# Swaps in a nanobody against ribosomal protein uL22

The target was large ribosomal subunit protein uL22 from Desulfatibacillum aliphaticivorans.

Target sequence: MQVKATAKYMRVSPQKVRKVADAVKGKPVEAGLNVLQFMPQKSAAMIAKVIRSAVANAEVGGVDVDDLVIKGVIADQGPTLKRFRARAQGRGARILKRTSHITVVLEQ

Starting nanobody, numbered sequentially rather than by an antibody scheme: QLQLVESGGGLVQAGGSLRLSCTASGSTYAMGWFRQGPGKEREFVAVIAVSDGSTIYVDSVKGRFTISRDNAKNTLYLQMNSLKSEDTAVYYCAAIHPSNPSRKYWGKGTRVTVSS

Backbone model:
Amino acid sequence: MQVKATAKYMRVSPQKVRKVADAVKGKPVEAGLNVLQFMPQKSAAMIAKVIRSAVANAEVGGVDVDDLVIKGVIADQGPTLKRFRARAQGRGARILKRTSHITVVLEQ
Amino acid sequence: QLQLVESGGGLVQAGGSLRLSCTASGSTYAMGWFRQGPGKEREFVAVIAVSDGSTIYVDSVKGRFTISRDNAKNTLYLQMNSLKSEDTAVYYCAAIHPSNPSRKYWGKGTRVTVSS
Repeated sequence: MQVKATAKYMRVSPQKVRKVADAVKGKPVEAGLNVLQFMPQKSAAMIAKVIRSAVANAEVGGVDVDDLVIKGVIADQGPTLKRFRARAQGRGARILKRTSHITVVLEQ
Repeated sequence: QLQLVESGGGLVQAGGSLRLSCTASGSTYAMGWFRQGPGKEREFVAVIAVSDGSTIYVDSVKGRFTISRDNAKNTLYLQMNSLKSEDTAVYYCAAIHPSNPSRKYWGKGTRVTVSS
């Protein structure tokens, strides 16, 4: 039995998400959440939030969280956001900000 | 109240090894190491989950450092091999207690100096 949750438009690049995703894939949810709390990257906190959402979905379906394993954390590329940054002498510069859609898959 | 006591720091030449220890006064869900180099912010080094022994390392220490834990002694270890001058830092033990898993508890730190 699989349970999923997705967070869209997260202000983090897919590459940064996949790096942390690889570190927690295959771990029990409890162990994964506990080790993610030690990691300083924004992507670790974002993945932990999505895992907690997937756990809540599983709890609605009556699944015990102690039986759940992180089967996968999938990062899809979201829109690239364009931002102006002011520069000296009155000329602005465009900054590109990548986003991600993060899907967590839990399996019983 | 969780107390953490580190030991094992010292002066070592580059290429050498040290083993750090950290004893916890109570139950933990996870334990890990952070370090703070001169003029730098504290950075994550490694973590181990108590439930299954799962580990995560920062990239700069992979293959050189090994985190482990002795459940019977409630003691965390960091085996540091192939030490480099950039590993010079105060190393802090950290842990999550079951009764308040959102809070990290910290040790006082143990100094590691790697001479070139």

All structures and binding effects described here were computed, not measured.

## Around target F38

In trial 1, grafting A95Y onto the starting design greatly loosened its predicted grip. Binder A95, at the base of the CDR3 loop, had only grazed target F38, and with tyrosine there the complex could not be modelled reliably. The ring may have needed more room than the site offered.

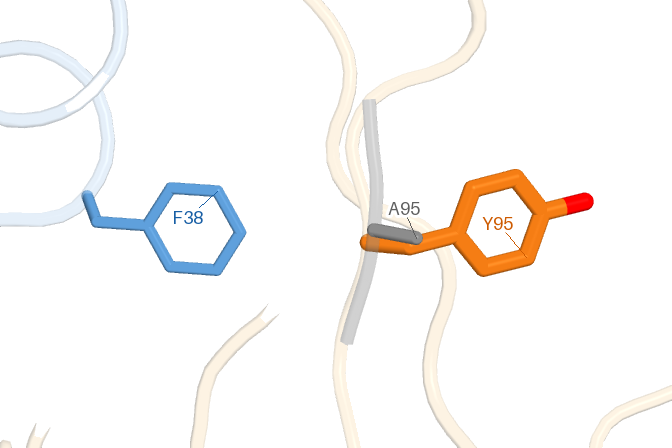
A95Y beside target F38, with the old side chain gray, the new one orange and the target blue. Each close-up shows one of several predicted models, with close polar atoms joined by dashes; only those that persist from model to model count as bonds in the text.

With M31E in trial 2, binding was expected to increase, and this variant became the current lead. At the end of CDR1, methionine and glutamate alike only brushed target F38, so the benefit was probably indirect. Binder F34 gained packing on target P40, and binder K104 moved its hydrogen bond from the backbone of target Q37 to that of F38. Binder A30 lost its packing on F38, and S102 its backbone hydrogen bond to Q37.

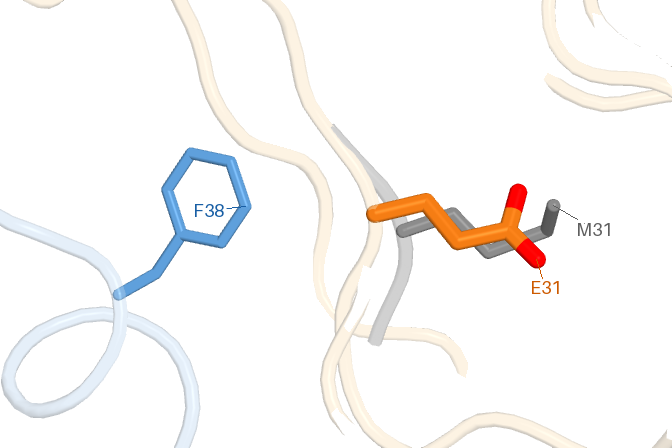
M31E beside target F38.

The I96L variant of trial 3 was predicted to be a far worse binder than the current lead. In CDR3, I96 had rested against target Q37 and F38, whereas leucine gave no dependable binding arrangement. The two side chains differ only in branching, and the contacts did not explain so large an effect.

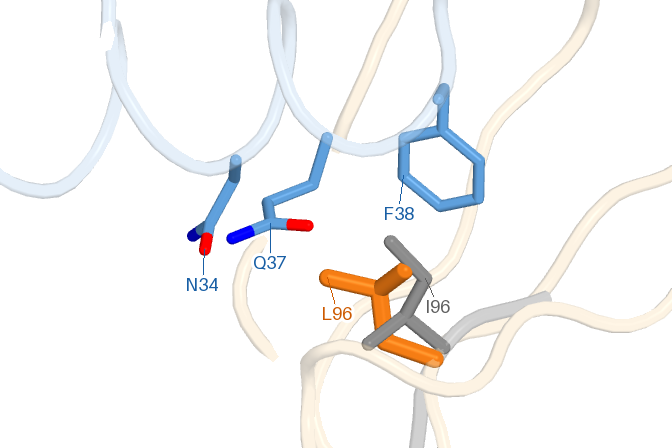
I96L with target N34, Q37 and F38.

## The CDR2 strand and the CDR3 loop

What V47I produced in trial 4 was much weaker predicted binding. V47, on the strand entering CDR2, had lain against target V35 and F38. Isoleucine kept the hydrophobic character but left the docking uncertain, suggesting a fit sensitive to even one extra carbon.

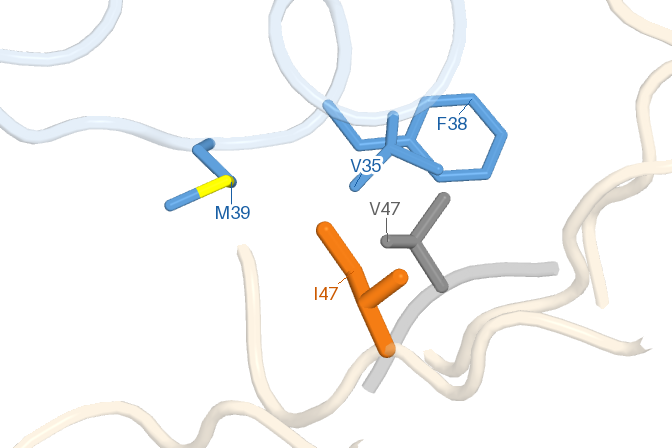
V47I with target V35, F38 and M39.

Putting V47N into the current lead in trial 5 sharply loosened its modelled grip. No trustworthy complex emerged to replace valine's contacts with target V35 and F38. Asparagine is close to valine in size, but its amide would probably lack hydrogen-bond partners on this oily patch.

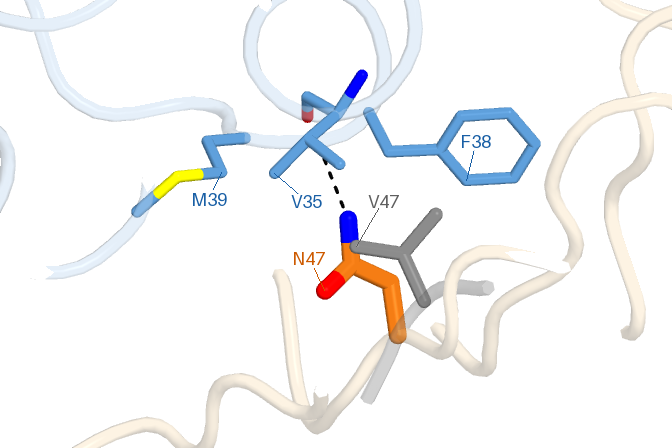
V47N with target V35, F38 and M39.

With P98V in trial 6, binding was expected to rise, and the swap joined M31E in the current lead. Neither residue at this CDR3 position made lasting contact with the target, although binder A30 regained its packing on target F38. Proline restricts the backbone, so replacing it may have let the loop settle differently.

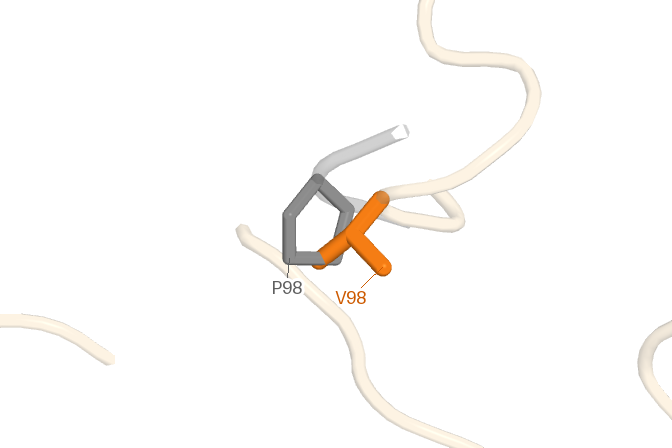
P98V, with no target residue near enough to draw.

Trial 7's I48D variant was computed to be a far worse binder. I48 had only skimmed target V35, yet aspartate left the nanobody without a clear placement. This position usually points into a nanobody's core, where a charge could disturb the support for CDR2.

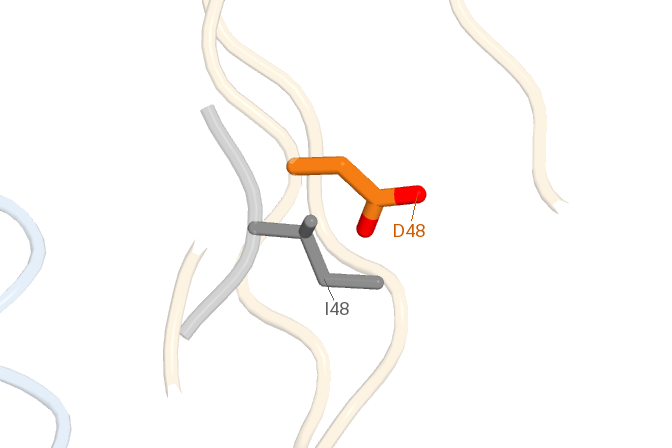
I48D, with no target residue close enough to show.

## The binding loops along target K27 to F38

E31N, in trial 8, produced much weaker predicted binding. Binder E31 had made only glancing contact with target F38, and asparagine yielded no reliable complex. Both methionine and glutamate had supported one, so side-chain length may have mattered here.

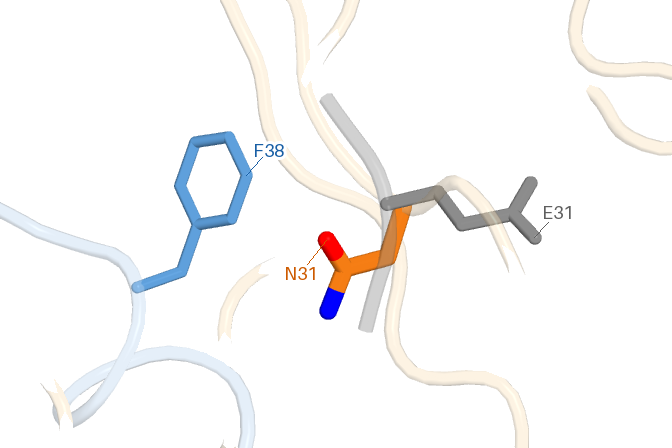
E31N laid onto the earlier design's pose, beside target F38.

Adding S54G in trial 9 greatly weakened the current lead's predicted hold. S54 in CDR2 had leaned on target K27, and with glycine the binding geometry became uncertain. Removing the side chain may have cost that contact while making the loop too flexible.

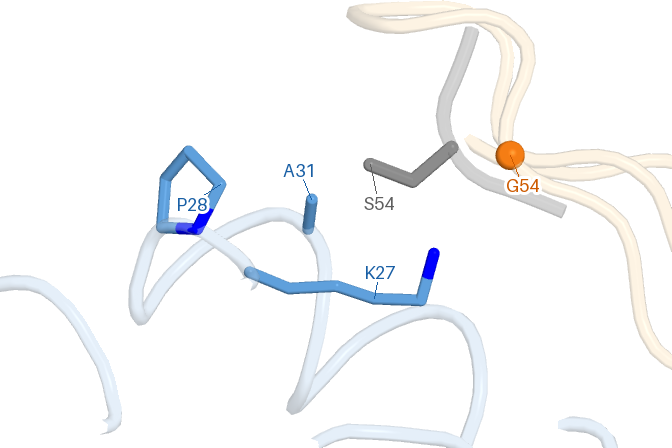
S54G with target K27, P28 and A31.

With A49V in trial 10, binding was expected to fall steeply. Binder A49 had sat against target A31, and the valine variant could not be placed with confidence. Two alanines allow a very close approach, which a branched side chain may have prevented.

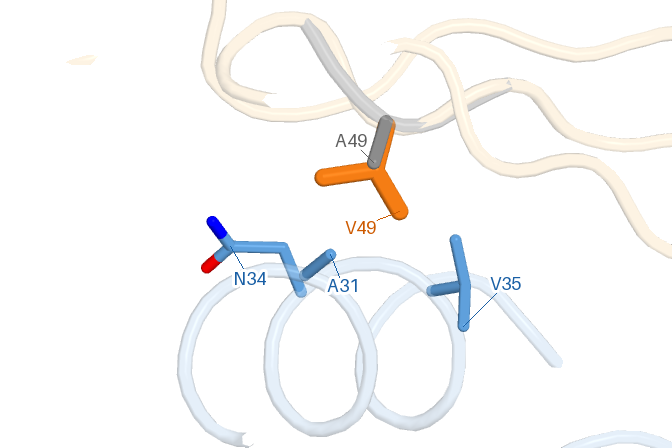
A49V laid onto the earlier design's pose, with target A31, N34 and V35.

In trial 11, the I96L variant was predicted to be a better binder than the current lead, and the swap was kept. Leucine lay against target Q37 and F38, as isoleucine had. The only difference from trial 3 was P98V, two residues away, which may have let the loop accommodate leucine. A swap's predicted effect could thus reverse with its surroundings.

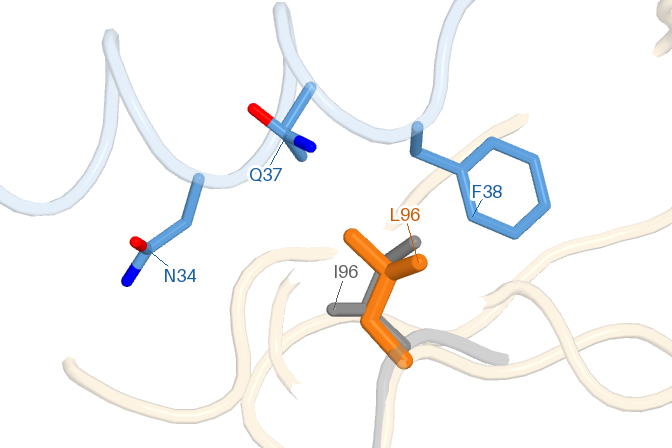
I96L with target N34, Q37 and F38.

What A49Y produced in trial 12 was far weaker modelled binding. The alanine's contact with target A31 gave way to an unresolved docking. As with valine, the likely difficulty was too much bulk in a narrow space.

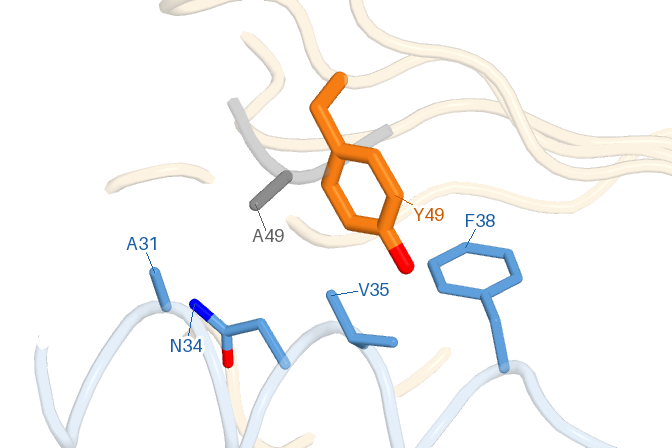
A49Y with target A31, N34, V35 and F38.

Grafting L96W onto the current lead in trial 13 severely loosened its predicted grip. Leucine had fitted against target Q37 and F38, but tryptophan gave no credible complex. Its broad, rigid rings were probably too large for this site.

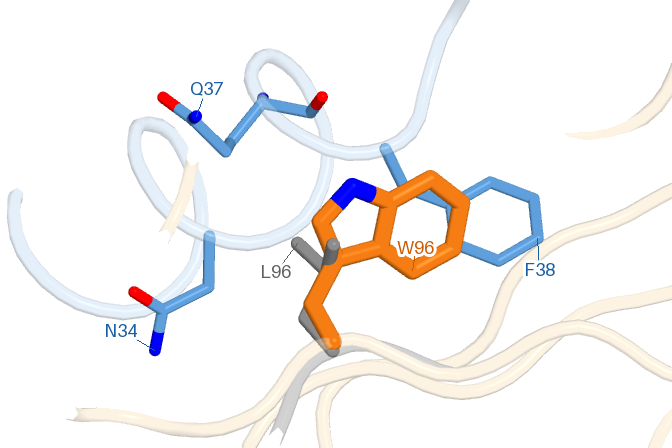
L96W laid onto the earlier design's pose, with target N34, Q37 and F38.

With D52I in trial 14, binding was expected to drop sharply. D52 in CDR2 had lightly touched target P28 and A31, and isoleucine left the interface undefined. Aspartate often stabilizes tight turns that isoleucine suits poorly, so the loop's shape may have suffered.

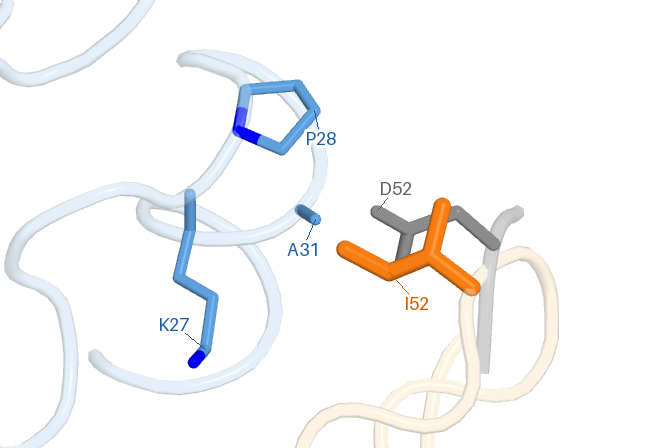
D52I with target K27, P28 and A31.

Trial 15's G32A variant was predicted to bind far worse than the current lead. Alanine pressed against target F38, which binder G32 had hardly reached. Binder D52 and L96 gained packing on target P28 and N34, respectively, and binder K104 gained a hydrogen bond to the backbone of target Q37. However, binder Y29, F34 and F44 lost their respective contacts with target N34, P40 and M39. The added methyl may have nudged the partners out of register.

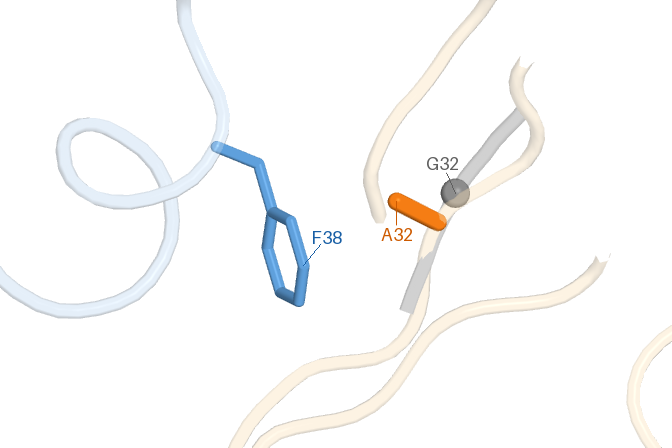
G32A beside target F38.

## The edges of the interface and CDR1

S99R, in trial 16, produced weaker predicted binding. Neither serine nor arginine at this CDR3 position engaged the target consistently, so the contacts offered no explanation.

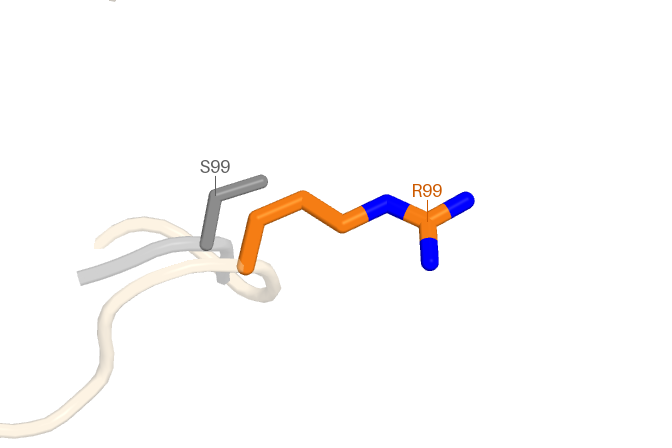
S99R, with no target residue near enough to draw.

Introducing E31N in trial 17, now alongside L96, greatly loosened the computed grip. As in trial 8, glutamate's faint contact with target F38 gave way to an uncertain complex. Unlike I96L, this swap behaved alike in both backgrounds.

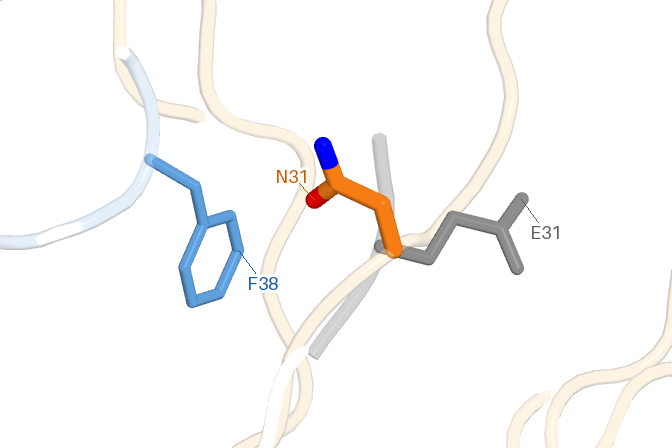
E31N laid onto the earlier design's pose, beside target F38.

With S54W in trial 18, binding was expected to decrease greatly. Serine had rested on target K27 alone, while tryptophan spread over target A23, V24, K27, G32 and V35 and hydrogen-bonded to the backbone of A23. Meanwhile, binder F34 came off target P40, binder A49 came off target A31, and binder T55 lost its backbone hydrogen bond to K27. The large side chain apparently made its contacts at the expense of the wider fit.

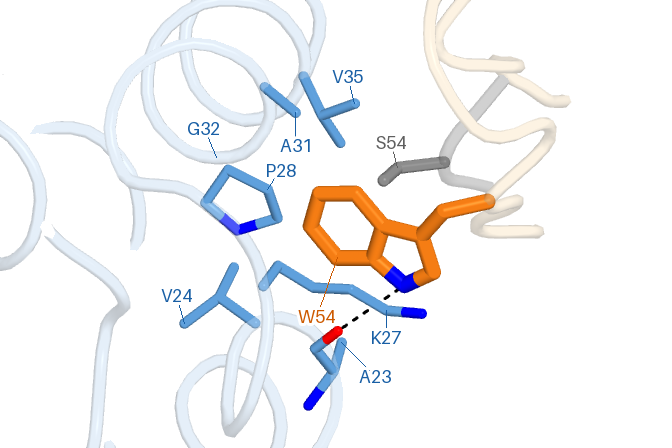
S54W with target A23, V24, K27, P28, A31, G32 and V35.

The Y29V variant of trial 19 was predicted to be a better binder and became the current lead. Valine in CDR1 kept tyrosine's contact with target N34, and binder D52 gained packing on target P28. The smaller side chain may have let the neighboring CDR2 sit closer.

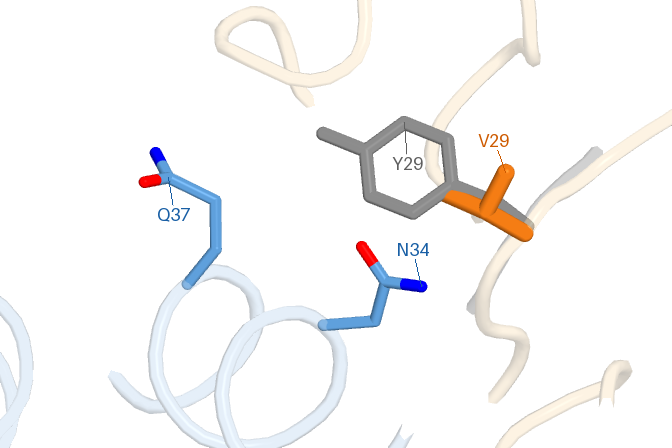
Y29V with target N34 and Q37.

## The interface as a whole

The best design carried Y29V/M31E/I96L/P98V. It was predicted to bind far better than the starting nanobody, with a confidently modelled interface.

Final sequence: QLQLVESGGGLVQAGGSLRLSCTASGSTVAEGWFRQGPGKEREFVAVIAVSDGSTIYVDSVKGRFTISRDNAKNTLYLQMNSLKSEDTAVYYCAALHVSNPSRKYWGKGTRVTVSS

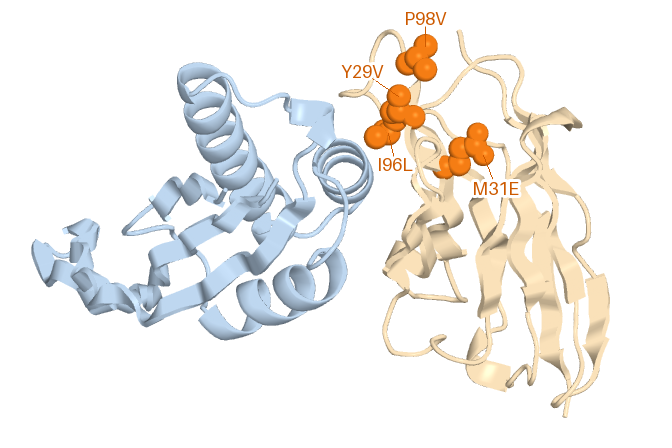
The whole final complex, with the target pale blue, the binder pale orange and the side chains that differ from the start as orange spheres.

The predictions favored a mostly hydrophobic cradle for target F38, formed by binder F34, F44, V47, A94 and L96, with K104 adding packing and a hydrogen bond to the F38 backbone. The binder's two phenylalanines also reached target P40, and binder I56 spanned target A23, K27, V35 and M39. Binder V29 and A30 met target N34, while binder D52, S54 and T55 held the target loop at K27 and P28.

Among the side chains tried in the binder, the predictions preferred valine at 29 and 47, glycine at 32, alanine at 49, aspartate at 52 and serine at 54. Glutamate at 31 and valine at 98 helped with little or no direct contact, and leucine at 96 helped only with V98 present. They disfavored added bulk at 32, 47, 49, 54, 95 and 96, asparagine at 31 or 47, aspartate at 48, isoleucine at 52, glycine at 54 and arginine at 99. Overall, the models favored compact side chains that preserved the fit across the whole interface, even when a larger one offered more contacts of its own.